Researcher: The HD domain of Escherichia coli GTP pyrophosphokinase offers a helical surface where hydrocarbon side chains lie among charged and polar groups. How does a binder cover it without paying too much to strip water from those groups?

The target sequence: LLWRGVEMVEILSTLSMDIDTLRAALLFPLADANVVSEDVLRESVGKSVVNLIHGVRDMAAIRQLKATHTDSVSSEQVDNVRRMLLAMVDDFRCVVIKLAERIAHL

The starting minibinder, 92 residues: DERRLTRYFHFAAALQDVIDFLEDPRSDIRRDAPPGDPDAAELVARISRSIRGNQQVHRRAEAVIQRLAGESPRLQRLYERLARADARRRAA

Folding the sequences together gives this model.
Amino acid sequence: LLWRGVEMVEILSTLSMDIDTLRAALLFPLADANVVSEDVLRESVGKSVVNLIHGVRDMAAIRQLKATHTDSVSSEQVDNVRRMLLAMVDDFRCVVIKLAERIAHL
Amino acid sequence: DERRLTRYFHFAAALQDVIDFLEDPRSDIRRDAPPGDPDAAELVARISRSIRGNQQVHRRAEAVIQRLAGESPRLQRLYERLARADARRRAA
Repeated sequence: LLWRGVEMVEILSTLSMDIDTLRAALLFPLADANVVSEDVLRESVGKSVVNLIHGVRDMAAIRQLKATHTDSVSSEQVDNVRRMLLAMVDDFRCVVIKLAERIAHL
Repeated sequence: DERRLTRYFHFAAALQDVIDFLEDPRSDIRRDAPPGDPDAAELVARISRSIRGNQQVHRRAEAVIQRLAGESPRLQRLYERLARADARRRAA
């Protein structure tokens, strides 16, 4: 899990992303797997990094951006897209981290 | 190397899809806000900042792609193959 974070950091550092983005990317796989509690994370890296990690979680529906406008739509699917939109609007860096995660799996 | 070029190319393509989604009027979440609401104006400003932020990162990714493609004829050919496949995907 940690080496996924390292690969994401490599991608993002090449793109000159800021330190909070790099920290969130490094820790996101561990936080997403619930290996580290949110309270421990907040004390270790601060509120800004924790907020980014939350935003990355909300990006789970990113593959479905086009599909949500053309196909049948469940209430759960609408809610997921709405949360994703709000996260993108709140802090665009969570989009960048999520895309780095997708690319690291290629 | 070829792996890095491929990764950044796909990153840039996916990021462009996000930018297009945010710019698409059909995706405009402002439509759910009451008319004349000051929060609607703030939402427009936040959407615009998100678009600009993503566009800036996209430009950085394009710069990395061009630098890698310029390192060898082999990488340039890889770039051209990726660009053709992406153009076909966008046309479909």

Modeller: Comparing mutants helps, each against the best so far, the working design. All structures and binding effects here are computed, not measured.

Researcher: What does Y8→R + N54→L do?

Modeller: Computed binding is about level, so the start stays. On binder helix 1, Y8 lies against target I11, T14 and L15 and hydrogen-bonds to T14; arginine keeps only I11. On helix 2, L54 adds target V95 to the existing F92 contact. A loss and a gain may cancel.

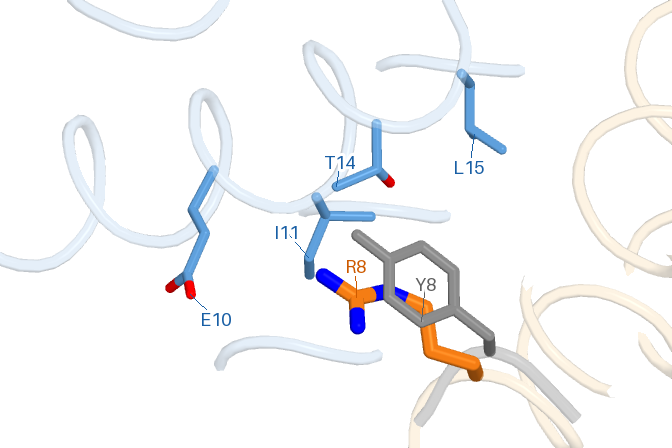
Y8→R beside target E10, I11, T14 and L15, with the old side chain gray, the new orange and target residues blue. The close-ups each come from a single predicted structure, whose polar contacts are dashed; the text goes by what most predictions agree on, which may be fewer bonds.

Researcher: And H10→R + D24→N?

Modeller: Predicted binding is far weaker. H10 rests on target L106, whereas arginine only grazes target I103, and binder R7 loses its hydrogen bond to the target's A104 backbone. Position 24 has no lasting contact either way, making position 10 the likelier cause.

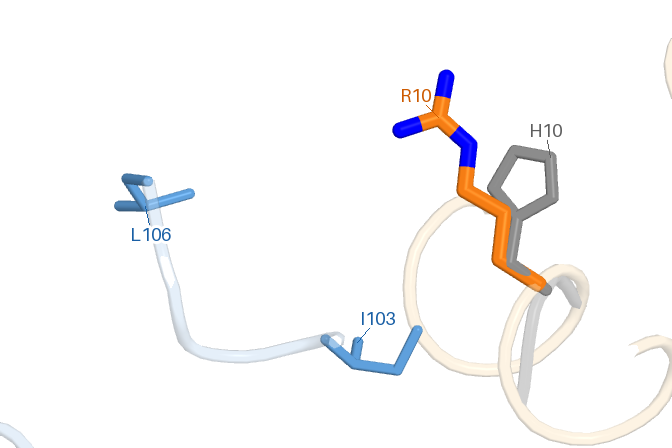
H10→R near target I103 and L106.

Researcher: What about Y8→R alone?

Modeller: It is predicted to bind far worse. The modelled placement is too uncertain for reading contacts, but the result suggests that L54 compensates for arginine in the earlier pair.

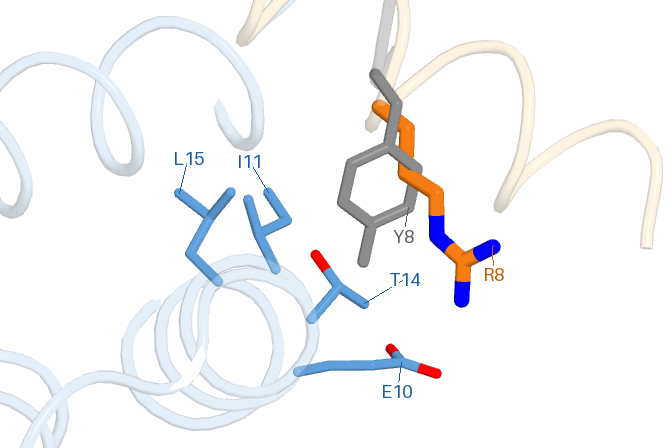
Y8→R with target E10, I11, T14 and L15.

Researcher: How does F11→L + L15→Y + F21→R fare?

Modeller: Computed binding goes down. Binder L11 gives up target V96, A100 and L99, and R21 leaves the target's L65, V81 and L85, a greasy patch ill suited to a charge. Binder Y15 gains target V95 and V96, apparently too little to compensate.

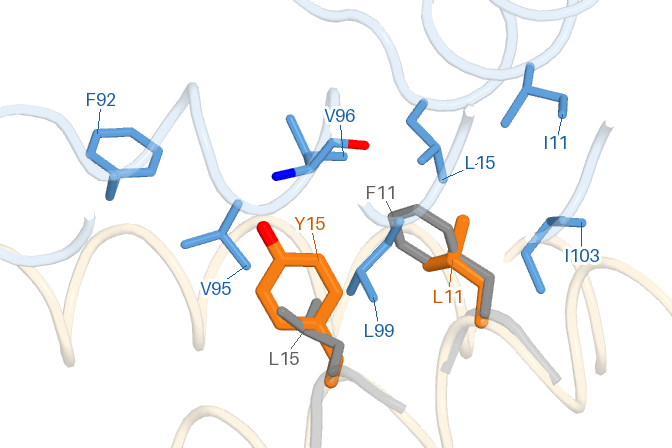
F11→L and L15→Y among target L15, V95, V96, L99 and I103.

Researcher: And Y8→F?

Modeller: It is slightly superior by the score and becomes the working design. The ring still covers target I11, T14 and L15 without the hydrogen bond. Perhaps burying tyrosine's hydroxyl costs a little more than that bond repays.

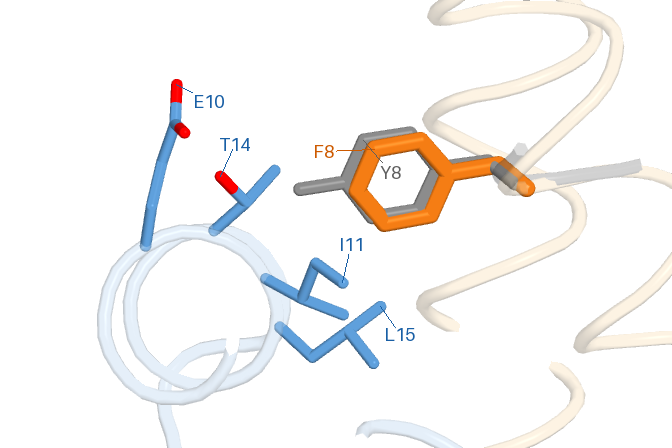
Y8→F beside target I11, T14 and L15.

Researcher: What comes of A61→V on helix 2?

Modeller: Predicted binding hardly changes, so A61 stays. Valine sits more fully against target L15, but binder F8, F11 and R60 already surround that residue, which may leave little to gain.

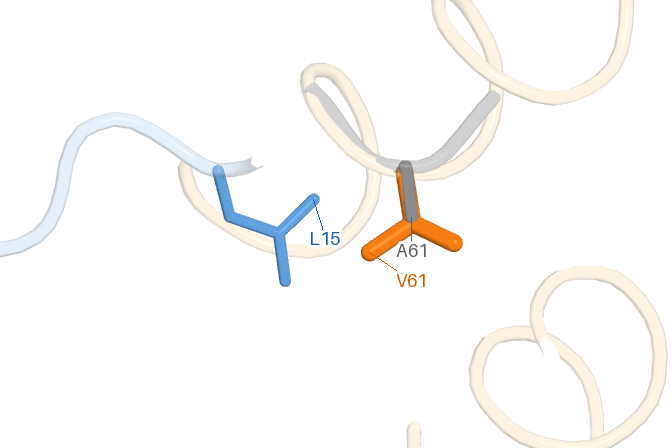
A61→V next to target L15.

Researcher: And L43→F + N54→L, on the same helix?

Modeller: Computed binding goes up, and both mutations carry forward. L43 only brushes target V89, while F43 rests on it and on target L86. L54 puts hydrocarbon in place of a polar amide, against target F92 and V95. Both plausibly bury more nonpolar surface, though their shares are not separated.

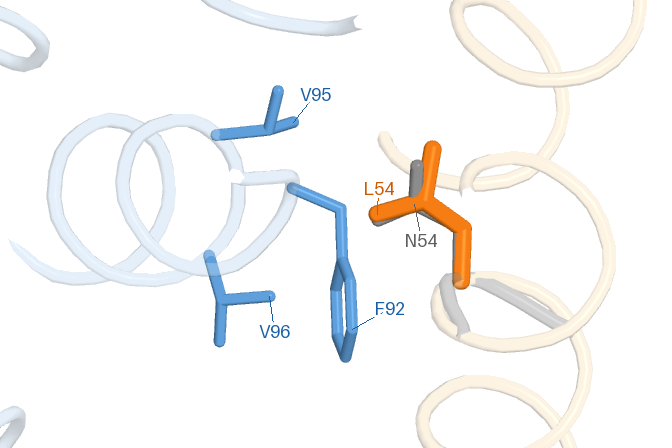
N54→L facing target F92, V95 and V96.

Researcher: How about F8→R + Q56→A?

Modeller: That mutant is far inferior by the score. Arginine trades the ring's contacts with target I11, T14 and L15 for a hydrogen bond to the target's E10 backbone. Position 56 has no persistent contact, so the lost ring is the likelier explanation.

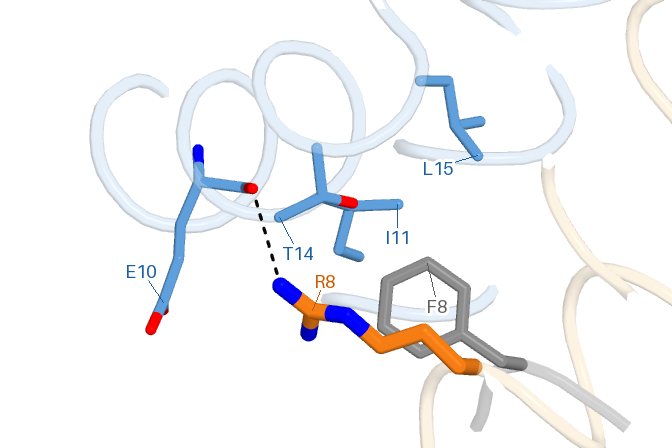
F8→R near target E10, I11, T14 and L15.

Researcher: What happens with R46→L + I47→M?

Modeller: Computed binding holds about steady, and neither is kept. L46 retains target V89 but loses arginine's salt bridge to target D90, while M47 only skims the surface. That charge pair seems dispensable.

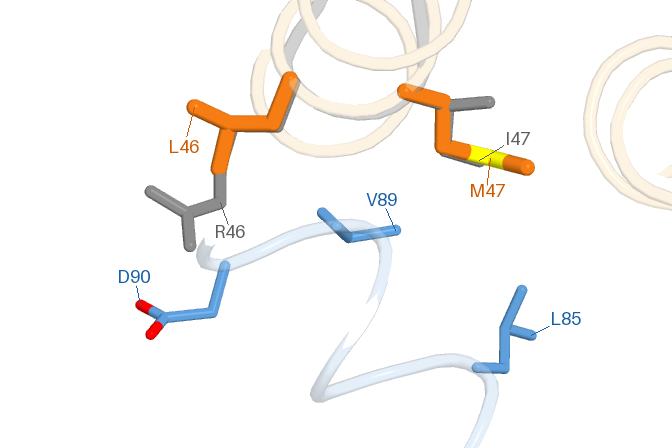
R46→L and I47→M by target L85, V89 and D90.

Researcher: And A14→G + D37→S?

Modeller: It is predicted to bind about as well, leaving the working design unchanged. Glycine removes the methyl that meets target L99, and S37, in a binder loop, just reaches target L86. New contacts from binder I29 may offset small losses.

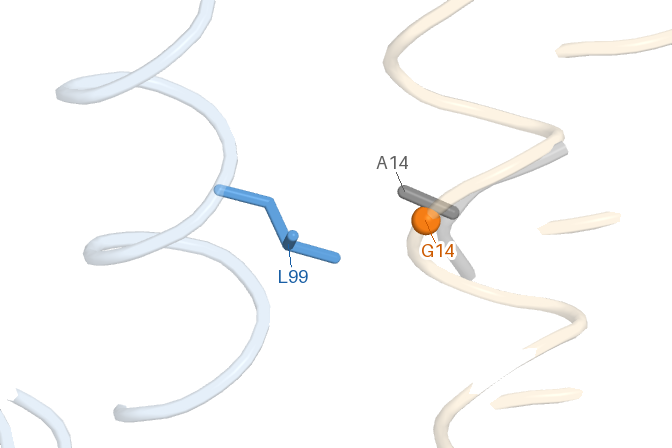
A14→G opposite target L99.

Researcher: What does V64→L give?

Modeller: A near tie by the score, so V64 stays. Although larger, leucine makes less contact with target T14, suggesting that this contact matters little.

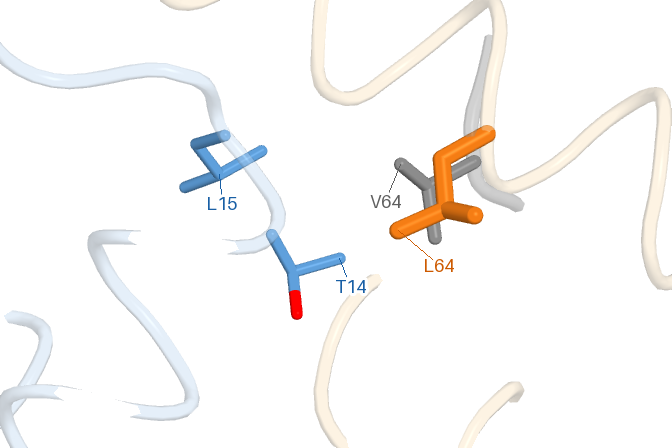
V64→L near target T14 and L15.

Researcher: And R3→F + R4→Y + A14→Y?

Modeller: Predicted binding is much the same, and none carries forward. Y14 reaches beyond target L99 to R102 and I103. However, F3 loses the hydrogen bond to the target's L106 backbone, and Y4 swaps a salt bridge with target E10 for a hydrogen bond. Added packing may balance lost polar contacts.

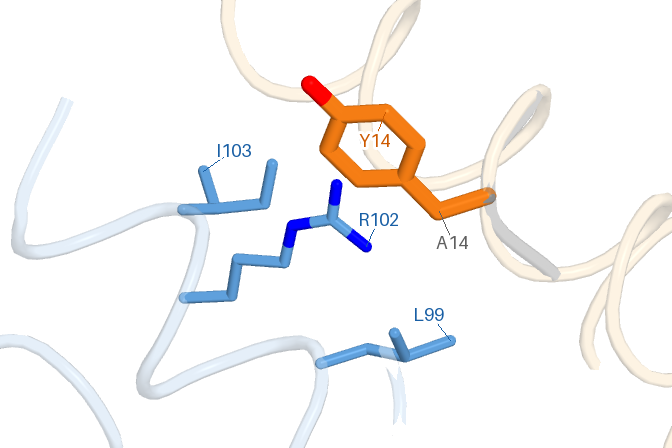
A14→Y with target L99, R102 and I103.

Researcher: How does R60→H compare?

Modeller: Computed binding scarcely moves, and R60 stays. Arginine hydrogen-bonds to the backbone of target L15 and S16; histidine keeps only the L15 bond, which apparently suffices.

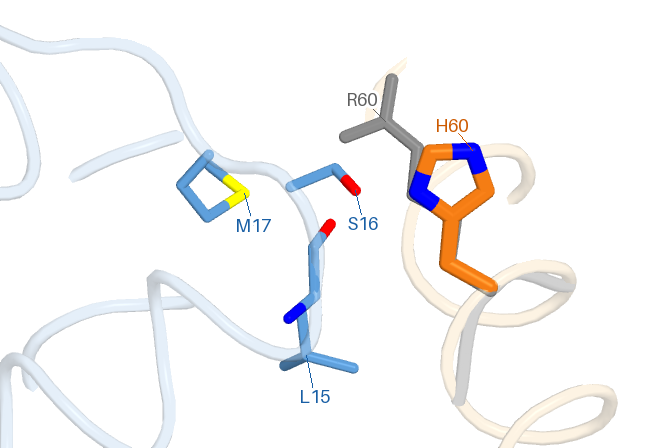
R60→H beside target L15, S16 and M17.

Researcher: What about F9→V + F43→L + L54→N?

Modeller: Predicted binding is weaker. L43 loses target L86 and most contact with V89, and N54 loses target V95. This supports the value of the hydrophobic pair, though position 9, without a stable target contact, could act through the binder's fold.

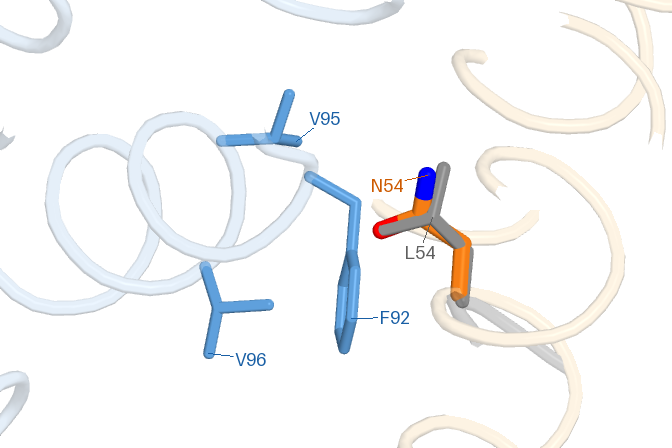
L54→N facing target F92, V95 and V96.

Researcher: And the binder's L15→I?

Modeller: It is predicted to bind worse. Both isomers touch target L99, so local contacts don't explain it. Isoleucine branches nearer the backbone and may shift the helix, consistent with binder F21 losing target V81 and M88.

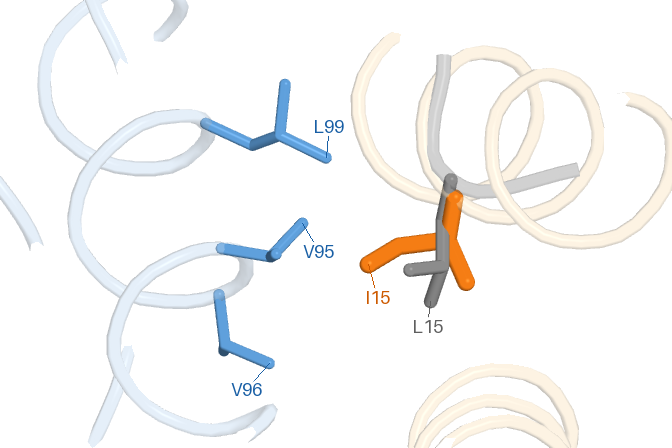
L15→I near target V95, V96 and L99.

Researcher: What does F11→L do by itself?

Modeller: Computed binding is essentially unchanged, and F11 stays. Leucine keeps target L15 and I103 while losing V96, L99 and A100. A smaller hydrophobe seems adequate, which points toward Y15 or R21 as the trouble in the earlier triple mutant.

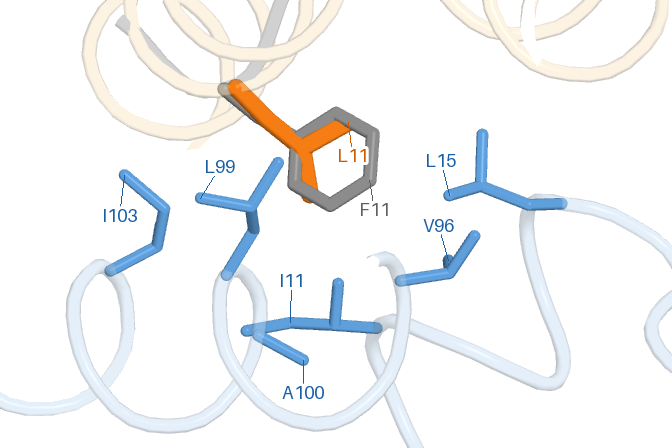
F11→L among target L15, V96, L99, A100 and I103.

Researcher: And H10→L + A14→G + P25→V?

Modeller: Predicted binding is stronger, and all three join the working design. The contacts explain little: L10 and G14 touch target L106 and L99, respectively, more lightly than before, and V25 meets target L85 as proline does. Binder F43 gains target L85. Replacing proline may let helix 1 settle differently, but no mutation is isolated.

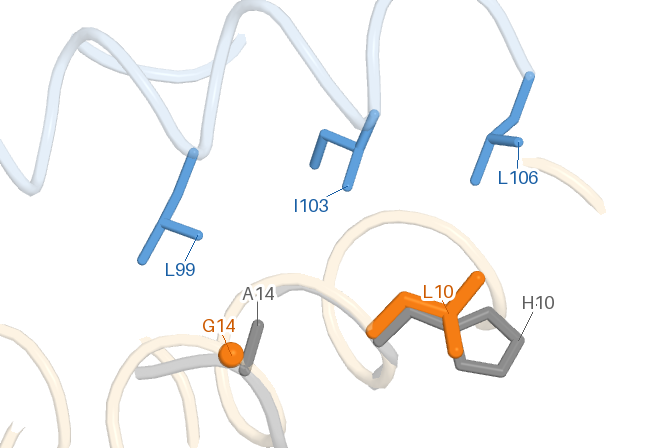
H10→L and A14→G by target L99, I103 and L106.

Researcher: How does S50→L + R89→W fare?

Modeller: It is inferior by the score. L50 touches target M88, V89 and F92 but cannot make serine's hydrogen bond to the M88 backbone. W89, on binder helix 3, removes a positive charge near target K66, which should ease repulsion. Burying an unpartnered backbone group may be the cost, though either mutation could be responsible.

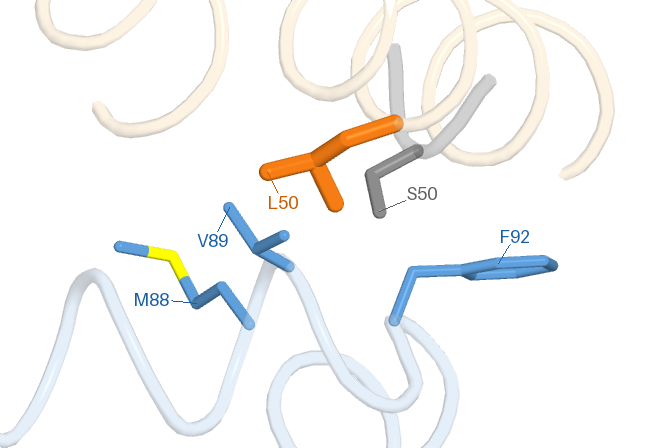
S50→L beside target M88, V89 and F92.

Researcher: And F8→R + V18→A + R74→E?

Modeller: Computed binding is about even, so none is kept. Here R8 lies along target I11 and T14 and hydrogen-bonds to T14, perhaps partly replacing the ring. A18 largely withdraws from target I62, M88 and V95, and position 74 stays off the interface. The contacts don't explain why so little is lost.

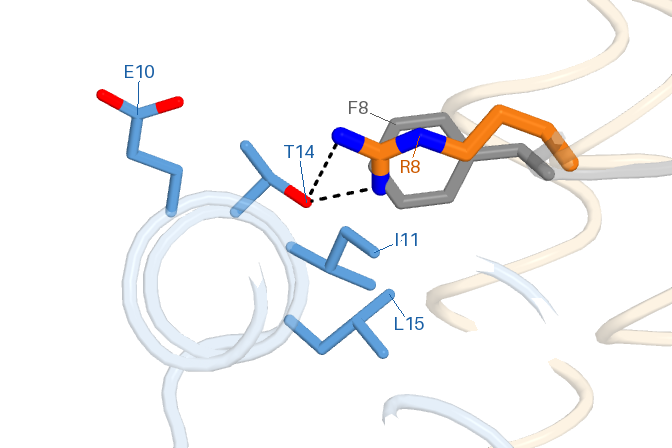
F8→R with target E10, I11, T14 and L15.

Researcher: Which design is best overall?

Modeller: The one carrying Y8→F + H10→L + A14→G + P25→V + L43→F + N54→L. It is predicted to bind far better than the start, with a confidently modelled interface.

Its sequence: DERRLTRFFLFAAGLQDVIDFLEDVRSDIRRDAPPGDPDAAEFVARISRSIRGLQQVHRRAEAVIQRLAGESPRLQRLYERLARADARRRAA

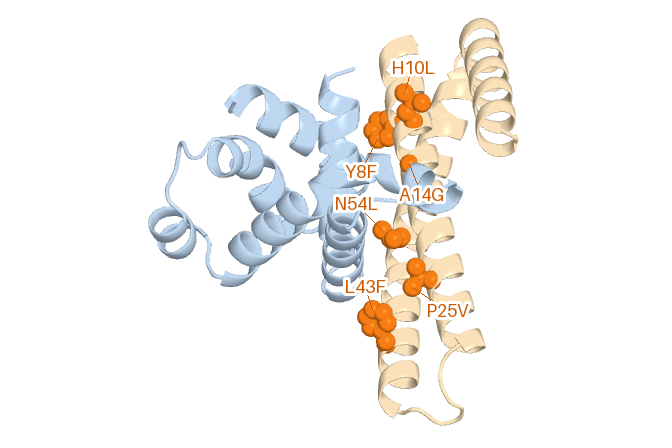
The final complex, target pale blue and binder pale orange, with side chains that differ from the start as orange spheres.

Researcher: So what does this target want from a binder?

Modeller: The predictions favor a hydrophobic face across two helices. On helix 1, F8 covers target I11, T14 and L15; phenylalanine or leucine at 11 reaches target I103; leucine at 15 meets target L99; and F21 covers target L65, V81 and L85. On helix 2, F43 and L54 are favored together, spanning target L85, L86, V89, F92 and V95. Binder L10, G14 and V25 are supported only as a set.

Binder R7 and S50 supply hydrogen bonds to the target backbone and look worth keeping, while positions 46, 60, 61 and 64 tolerate the substitutions tried. The predictions disfavor isoleucine at 15 and, depending on the accompanying mutations, arginine at 8. On evidence from combined mutations only, they also argue against arginine at 10 or 21 and leucine at 50.